Antibody Fv mutations against a recombinase domain-containing protein

A helical tyrosine near the end of the target sequence is the landmark of this site, with several light-chain residues gathered around it. The target is a recombinase domain-containing protein, and the binder is an antibody Fv. Nothing here comes from measurement: every structure and every effect on binding is a prediction.

Target sequence: MEAATEAILQFLVNKRYIGRRHFPEKKLISSRTKWLSKEERRAFEKEYKTLLSENYLTRTKKRTGKGTEWHIALNPRKIREIYEVL

Starting Fv: VH: QVQLVQSGAEVKKPGSSVKVSCKASGGTFTDYIMHWVRQAPGQGLEWIGRIRPDSGRTNYNQKFKGRATITADKSTSTAYMELSSLRSEDTAVYYCARSKYFSPKSGLYWGQGTLVTVSS VL: QIQLTQSPSSLSASVGDRVTITCSASSSVMFLYWYQQKPGKAPKAWIYYTDDLESGVPSRFSGSGSGTDYTLTISSLQPEDFATYYCQQNLQGPRTFGGGTKVEIK

Structure prediction before any mutation:
């Protein structure tokens, strides 16, 4: 598992972004992927897509001052599996 | 079913290093997180650190950072823990243990332990 | 790092007694794990995710709790329950263990 993927999961668990409590996706990803190499970024993007497709993360669109942006949370049904990552 | 088998007991002098091995059999080694925990005689449990064999990434208890080195060899399904600059207070049973990524039933499952005695 | 405080550190009880062990975390955790250790043996996974018994653990054992306060209960103590019990967390920072509770049979 890539370090950025682990850091994102750790943040969401620690701050309790679980179920209905969501965090801005772009802000979270950009802050944890800023210094990645091209290869590391590809590996992260593949893992992140898997987290979404396997329902470890849930996404919702929320209105902001700049329009509609994606927000993410941990799926409460998957929290036990995610907890073992830590 | 995974089994963890550790190397034998060691007697070391202060200032030396020790390297304990932990061979995993059964299951898929790269699905595990390998942990090291020690227990001094008559004392509680103390987490040293972990390694993710799939990436080689480690995390250490700050108390051991700079003295402990955890490695893994995927070809032999073996994790290692090396502790340097040994002191008498490092005398303990050293356990390896595994947990598993994305598992709904995963706590720590332990090896048999390795006694390391540090004495003059 | 999250400190776990177990209470009591030791206890002595009779066969058939109800035994309760507590574990208090210095900050909120999501789940707590329990391990049983008999003298001269490695710890064994006993209760995971606060209240899920490991396979083969007798039903007289139970776990409960949330936030900072967690318990392990033995509803009717048996001679084979002589052991030291450790709580453990892995939410953040280094994994930490409680100091242990030694259960002795009178």

Binder residues carry HC (heavy chain) or LC (light chain), and unprefixed residues belong to the target. Numbering runs sequentially along each chain, without an antibody scheme. Each trial mutates the parent sequence, meaning the best design so far.

1. LC Leu91Asp replaces a CDR-L3 leucine that rests against Tyr83 and hydrogen bonds through its backbone to Gln10 and Tyr83. Predicted affinity falls, and the leucine stays. The variant cannot be placed reliably on the target, but a short, charged side chain is probably a poor substitute for hydrocarbon beside the tyrosine ring.

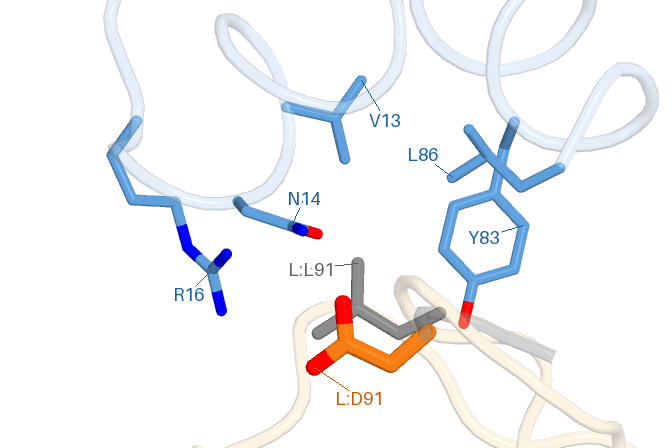
LC Leu91Asp overlaid on the parent's pose, with the old side chain gray, the new one orange, and target residues including Val13, Arg16 and Tyr83 blue. Each close-up shows one of several predicted models, with close polar atoms joined by dashes; a bond that most other predictions lack is treated as absent in the text.

2. LC Met30Trp changes a CDR-L1 residue lying against Arg16, Ile18, Ile79 and Tyr83. The result is a poorer predicted binder and is set aside. Its contacts are uncertain, though a rigid indole may not fit where flexible methionine can bend between its neighbours.

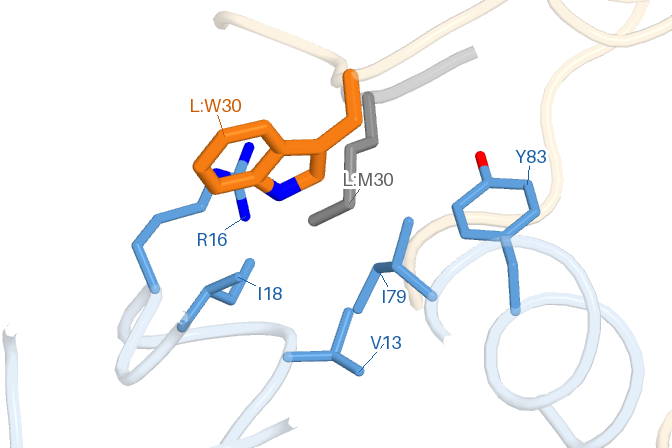
LC Met30Trp overlaid on the parent's pose, near Arg16, Ile18, Ile79 and Tyr83.

3. HC Arg57Trp swaps a CDR-H2 arginine that forms a salt bridge with Glu6, touches Ala3 and hydrogen bonds to the Met1 backbone. The predicted effect is negative, so the parent sequence stands. No dependable binding mode emerges. Tryptophan may be the wrong shape to sit on Ala3 while offering Glu6 a polar partner.

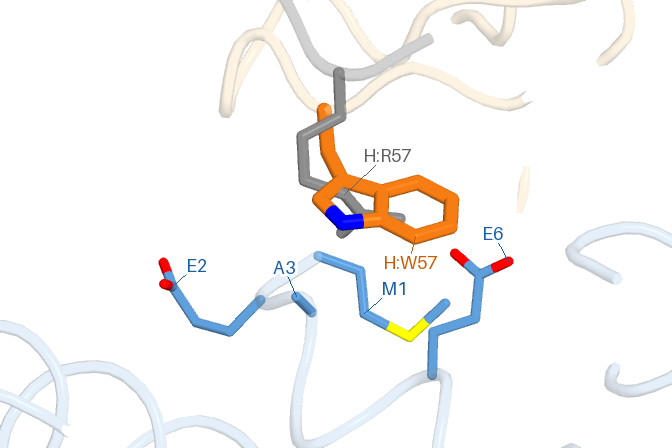
HC Arg57Trp with target Met1, Glu2, Ala3 and Glu6.

4. HC Tyr101Met alters a CDR-H3 residue whose ring leans on Met1. Computed binding goes up, and the mutation joins the parent sequence. The methionine only grazes Glu84 and Val85, so its own contacts explain little. Elsewhere, HC Ile33 and HC Arg52 now pack against Val85 and LC Tyr49 hydrogen bonds to Glu84, while LC Met30 leaves Tyr83 and LC Asp51 loses its salt bridge to Arg80. A slimmer side chain may let the Fv settle better around the target's C-terminal end.

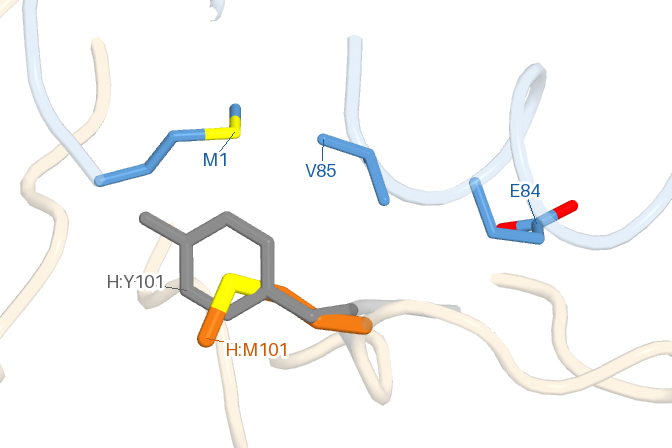
HC Tyr101Met with target Met1, Glu84 and Val85.

5. LC Leu91Trp returns to the CDR-L3 leucine, which in this parent sequence touches Val13 as well as Tyr83. Predicted affinity falls sharply, and the mutation is dropped. The modelled complex is unreliable, but the double ring is plausibly too bulky for the space between those residues.

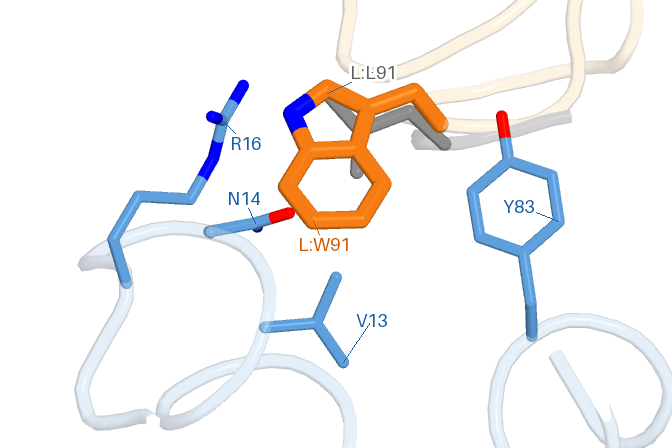
LC Leu91Trp overlaid on the parent's pose, near Val13, Asn14, Arg16 and Tyr83.

6. LC Leu91Tyr puts a phenol in place of the same leucine against Val13 and Tyr83. This is a much poorer predicted binder, so leucine remains. With no trustworthy placement to inspect, one inference is that even a single ring crowds the site and disturbs the backbone hydrogen bonds.

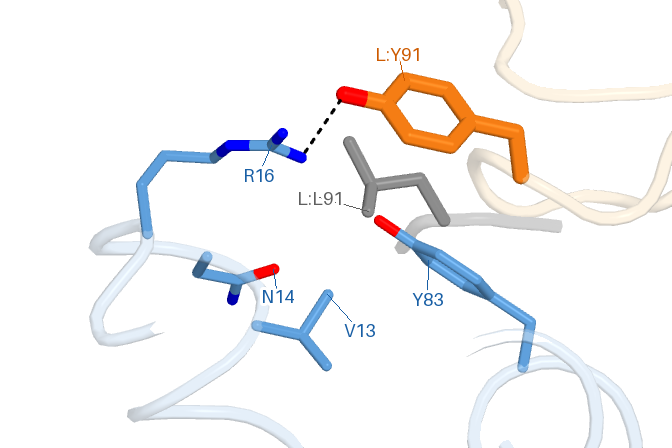
LC Leu91Tyr with target Val13, Asn14, Arg16 and Tyr83.

7. HC Phe102Trp enlarges the CDR-H3 aromatic that sits among Leu51, Tyr56 and Val85. The mutation is predicted to be harmless but no real help, and phenylalanine is kept. Tryptophan holds those contacts and also reaches Met1, Glu81 and Ile82, while HC Arg57 loses its hydrogen bond to the Met1 backbone. This hydrophobic patch seems to have room for a larger ring, with the extra packing perhaps offset by the lost bond.

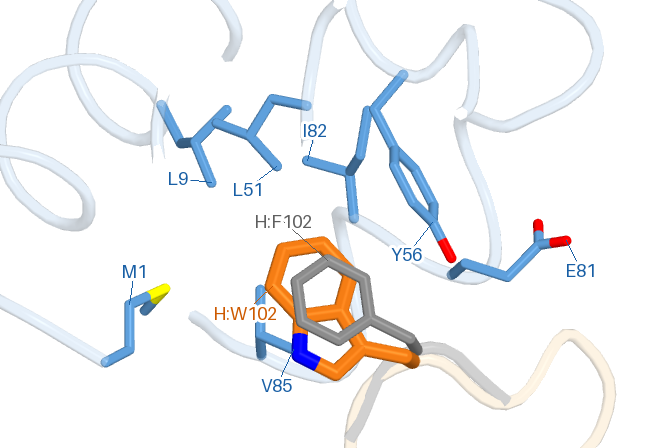
HC Phe102Trp with target residues including Leu51, Tyr56, Ile82 and Val85.

8. HC Ser55Phe changes a CDR-H2 serine that makes only glancing contact with Met1. Computed binding goes down steeply, and the serine stays. The variant has no well-defined position on the target. A phenyl ring may collide with the target's N-terminus or distort the CDR loop, since a residue with little contact can still have little room.

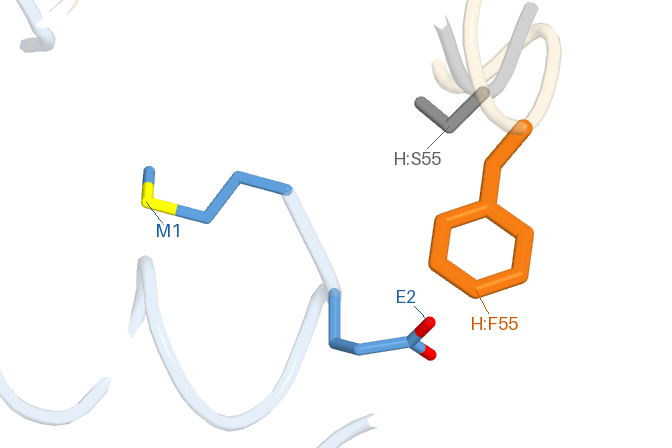
HC Ser55Phe with target Met1 and Glu2.

9. HC Arg57Tyr replaces the arginine that now lies against Glu2 and Ala3, pairs with Glu6 and bonds to the Met1 backbone. Predicted affinity rises, making this the parent sequence. The tyrosine packs against Ala3 and Glu6 and hydrogen bonds to Glu6. HC Ser55 picks up a bond to the Met1 backbone, and LC Asn90 gains a backbone bond to Tyr83. Against that, LC Met30 leaves Ile18, and HC Asp54 approaches the similarly charged Glu47. A ring with a polar tip probably suits this spot by covering the helix while still satisfying Glu6.

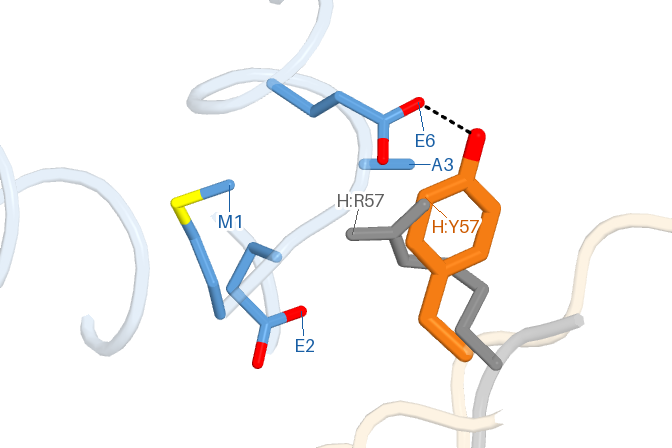
HC Arg57Tyr with target Met1, Glu2, Ala3 and Glu6.

10. LC Asn90Pro substitutes a CDR-L3 asparagine that packs against Tyr83, hydrogen bonds to it through side chain and backbone, and bonds to the Leu86 backbone. The predicted effect is strongly negative, and asparagine is retained. The new geometry is uncertain, but proline has neither a side-chain amide nor a backbone NH, so it likely breaks this network and may reshape the loop.

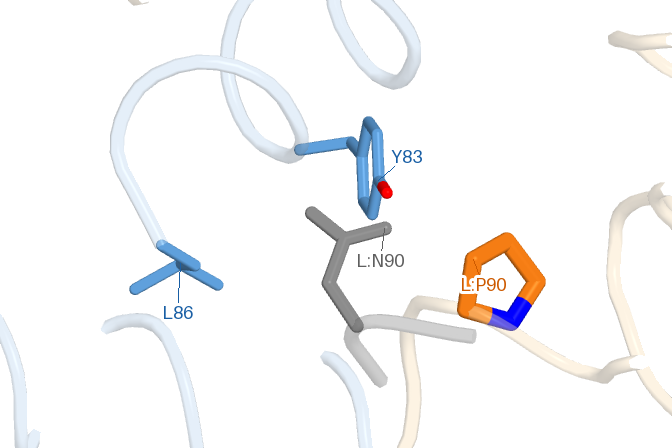
LC Asn90Pro with target Tyr83 and Leu86.

11. HC Tyr57Asn exchanges the tyrosine covering Ala3 and bonding to Glu6 for a small amide. It is predicted to be very harmful, so tyrosine stays. Asparagine touches only Ala3, and HC Arg50 loses its hydrogen bond to the Leu86 backbone. Polarity alone seems insufficient when the side chain is too short to engage Glu6.

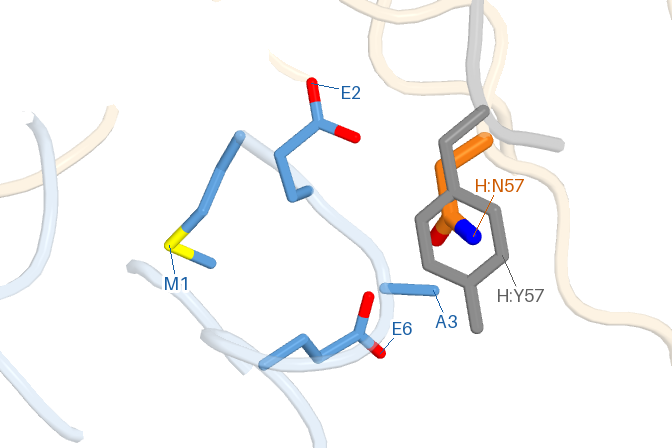
HC Tyr57Asn with target Met1, Glu2, Ala3 and Glu6.

12. LC Leu91Gln gives the position touching Val13 and Tyr83 a neutral polar side chain of similar size. Computed binding goes down, leaving the parent sequence unchanged. Glutamine keeps the backbone bonds to Gln10 and Tyr83 and the packing on Tyr83, but trades packing against Val13 for a hydrogen bond to its backbone. HC Asn59 gains a bond to Glu6 and the LC Ser28 backbone one to Arg16, while LC Asn90 loses its backbone bond to Tyr83. The added hydrogen bonds apparently do not repay the loss of leucine's nonpolar fit.

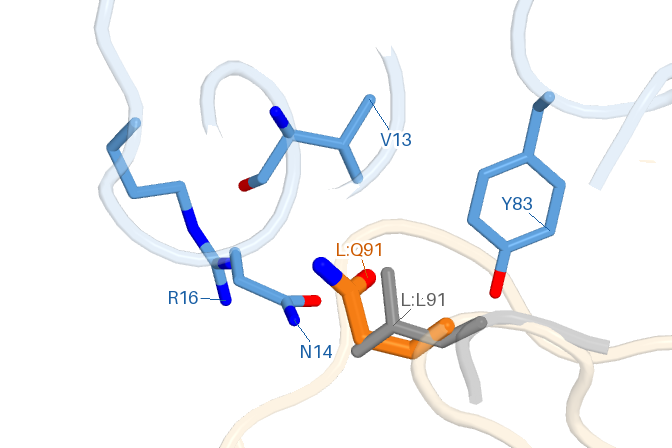
LC Leu91Gln with target Val13, Asn14, Arg16 and Tyr83.

13. HC Phe102His places an imidazole where the phenyl ring meets Leu51, Tyr56 and Val85. The variant is a far poorer predicted binder and is not kept. Its contacts cannot be assigned with confidence. Since tryptophan is tolerated, histidine is probably too small and polar for this patch.

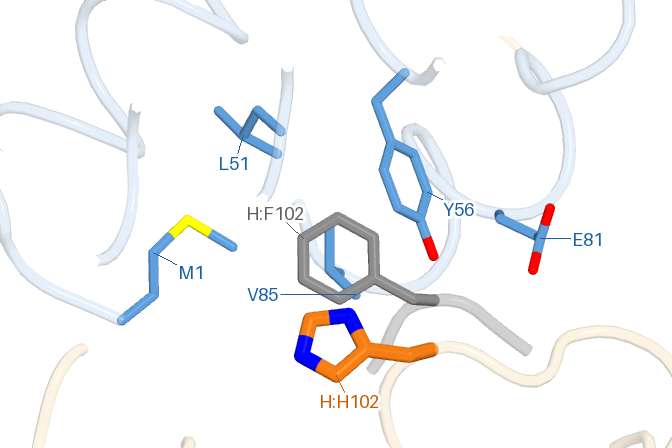
HC Phe102His with target residues including Leu51, Tyr56 and Val85.

14. LC Leu91Phe trades the leucine beside Val13 and Tyr83 for a wholly nonpolar ring. Predicted affinity falls a long way, and leucine is again retained. No reliable complex is obtained, but the agreement with tryptophan and tyrosine suggests that aromatic bulk is the problem, whatever the ring's polarity.

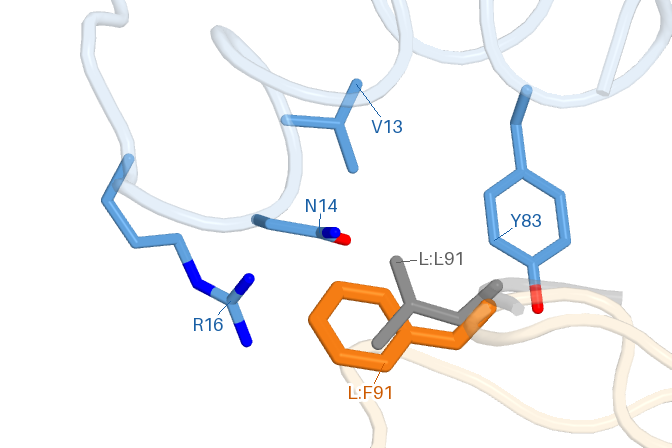
LC Leu91Phe overlaid on the parent's pose, near Val13, Asn14, Arg16 and Tyr83.

15. HC Arg52Tyr changes a CDR-H2 arginine that contacts Met1, forms a salt bridge with Glu6 and hydrogen bonds to the Val85 backbone. The mutation is predicted to be helpful and is carried forward. Tyrosine gives up Glu6 but preserves the Met1 packing and the Val85 bond. HC Met101 now packs against Val85, and HC Phe102 reaches Leu9 and Glu81. The gain may come from a closer fit of CDR-H3, with HC Arg50 and HC Tyr57 still serving Glu6.

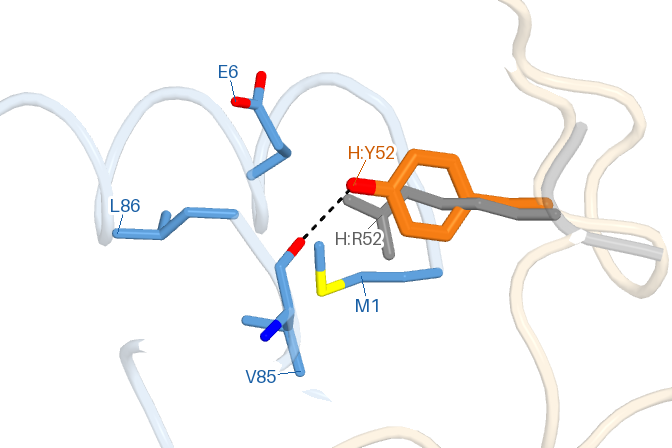
HC Arg52Tyr with target Met1, Glu6, Val85 and Leu86.

The best design overall is HC Arg52Tyr/Arg57Tyr/Tyr101Met with the light chain unchanged, and it is a far better predicted binder than the starting Fv.

Final Fv: VH: QVQLVQSGAEVKKPGSSVKVSCKASGGTFTDYIMHWVRQAPGQGLEWIGRIYPDSGYTNYNQKFKGRATITADKSTSTAYMELSSLRSEDTAVYYCARSKMFSPKSGLYWGQGTLVTVSS VL: QIQLTQSPSSLSASVGDRVTITCSASSSVMFLYWYQQKPGKAPKAWIYYTDDLESGVPSRFSGSGSGTDYTLTISSLQPEDFATYYCQQNLQGPRTFGGGTKVEIK

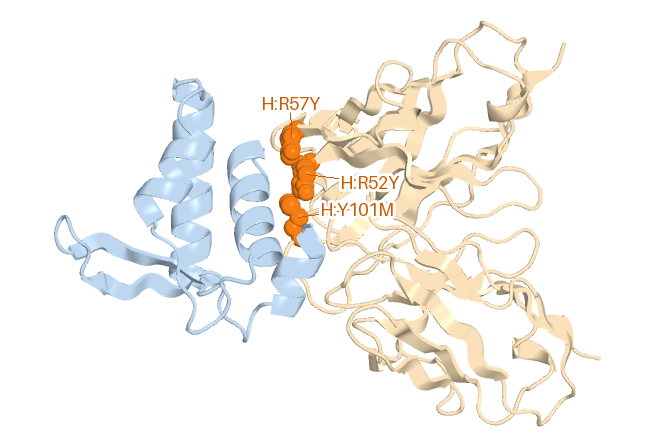
The whole final complex, with the target pale blue, the binder pale orange and the side chains of HC Arg52Tyr/Arg57Tyr/Tyr101Met as orange spheres.

Around Tyr83, the predictions favor a compact aliphatic residue at LC 91, a hydrogen-bonding amide at LC 90 and flexible methionine at nearby LC 30. LC Phe31 and LC Tyr33 also cover Tyr83, LC Tyr33 and LC Tyr49 bond to Glu84, and LC Asp52 pairs with Arg80, although no trial tests these residues.

On the heavy-chain side, they favor a large hydrophobic aromatic at HC 102 for the Leu51, Tyr56 and Val85 patch, with methionine over tyrosine at HC 101. Tyrosines at HC 52 and HC 57 combine packing near the target's N-terminus with hydrogen bonds to the Val85 backbone and Glu6, respectively, while the untested HC Arg50 supplies the salt bridge to Glu6.

The changes predicted to weaken binding most are aromatics at LC 91, proline at LC 90, phenylalanine in place of the small HC Ser55, a short amide at HC 57 and histidine at HC 102. Aspartate or glutamine at LC 91 and tryptophan at LC 30 or HC 57 carry smaller predicted costs but are also best avoided.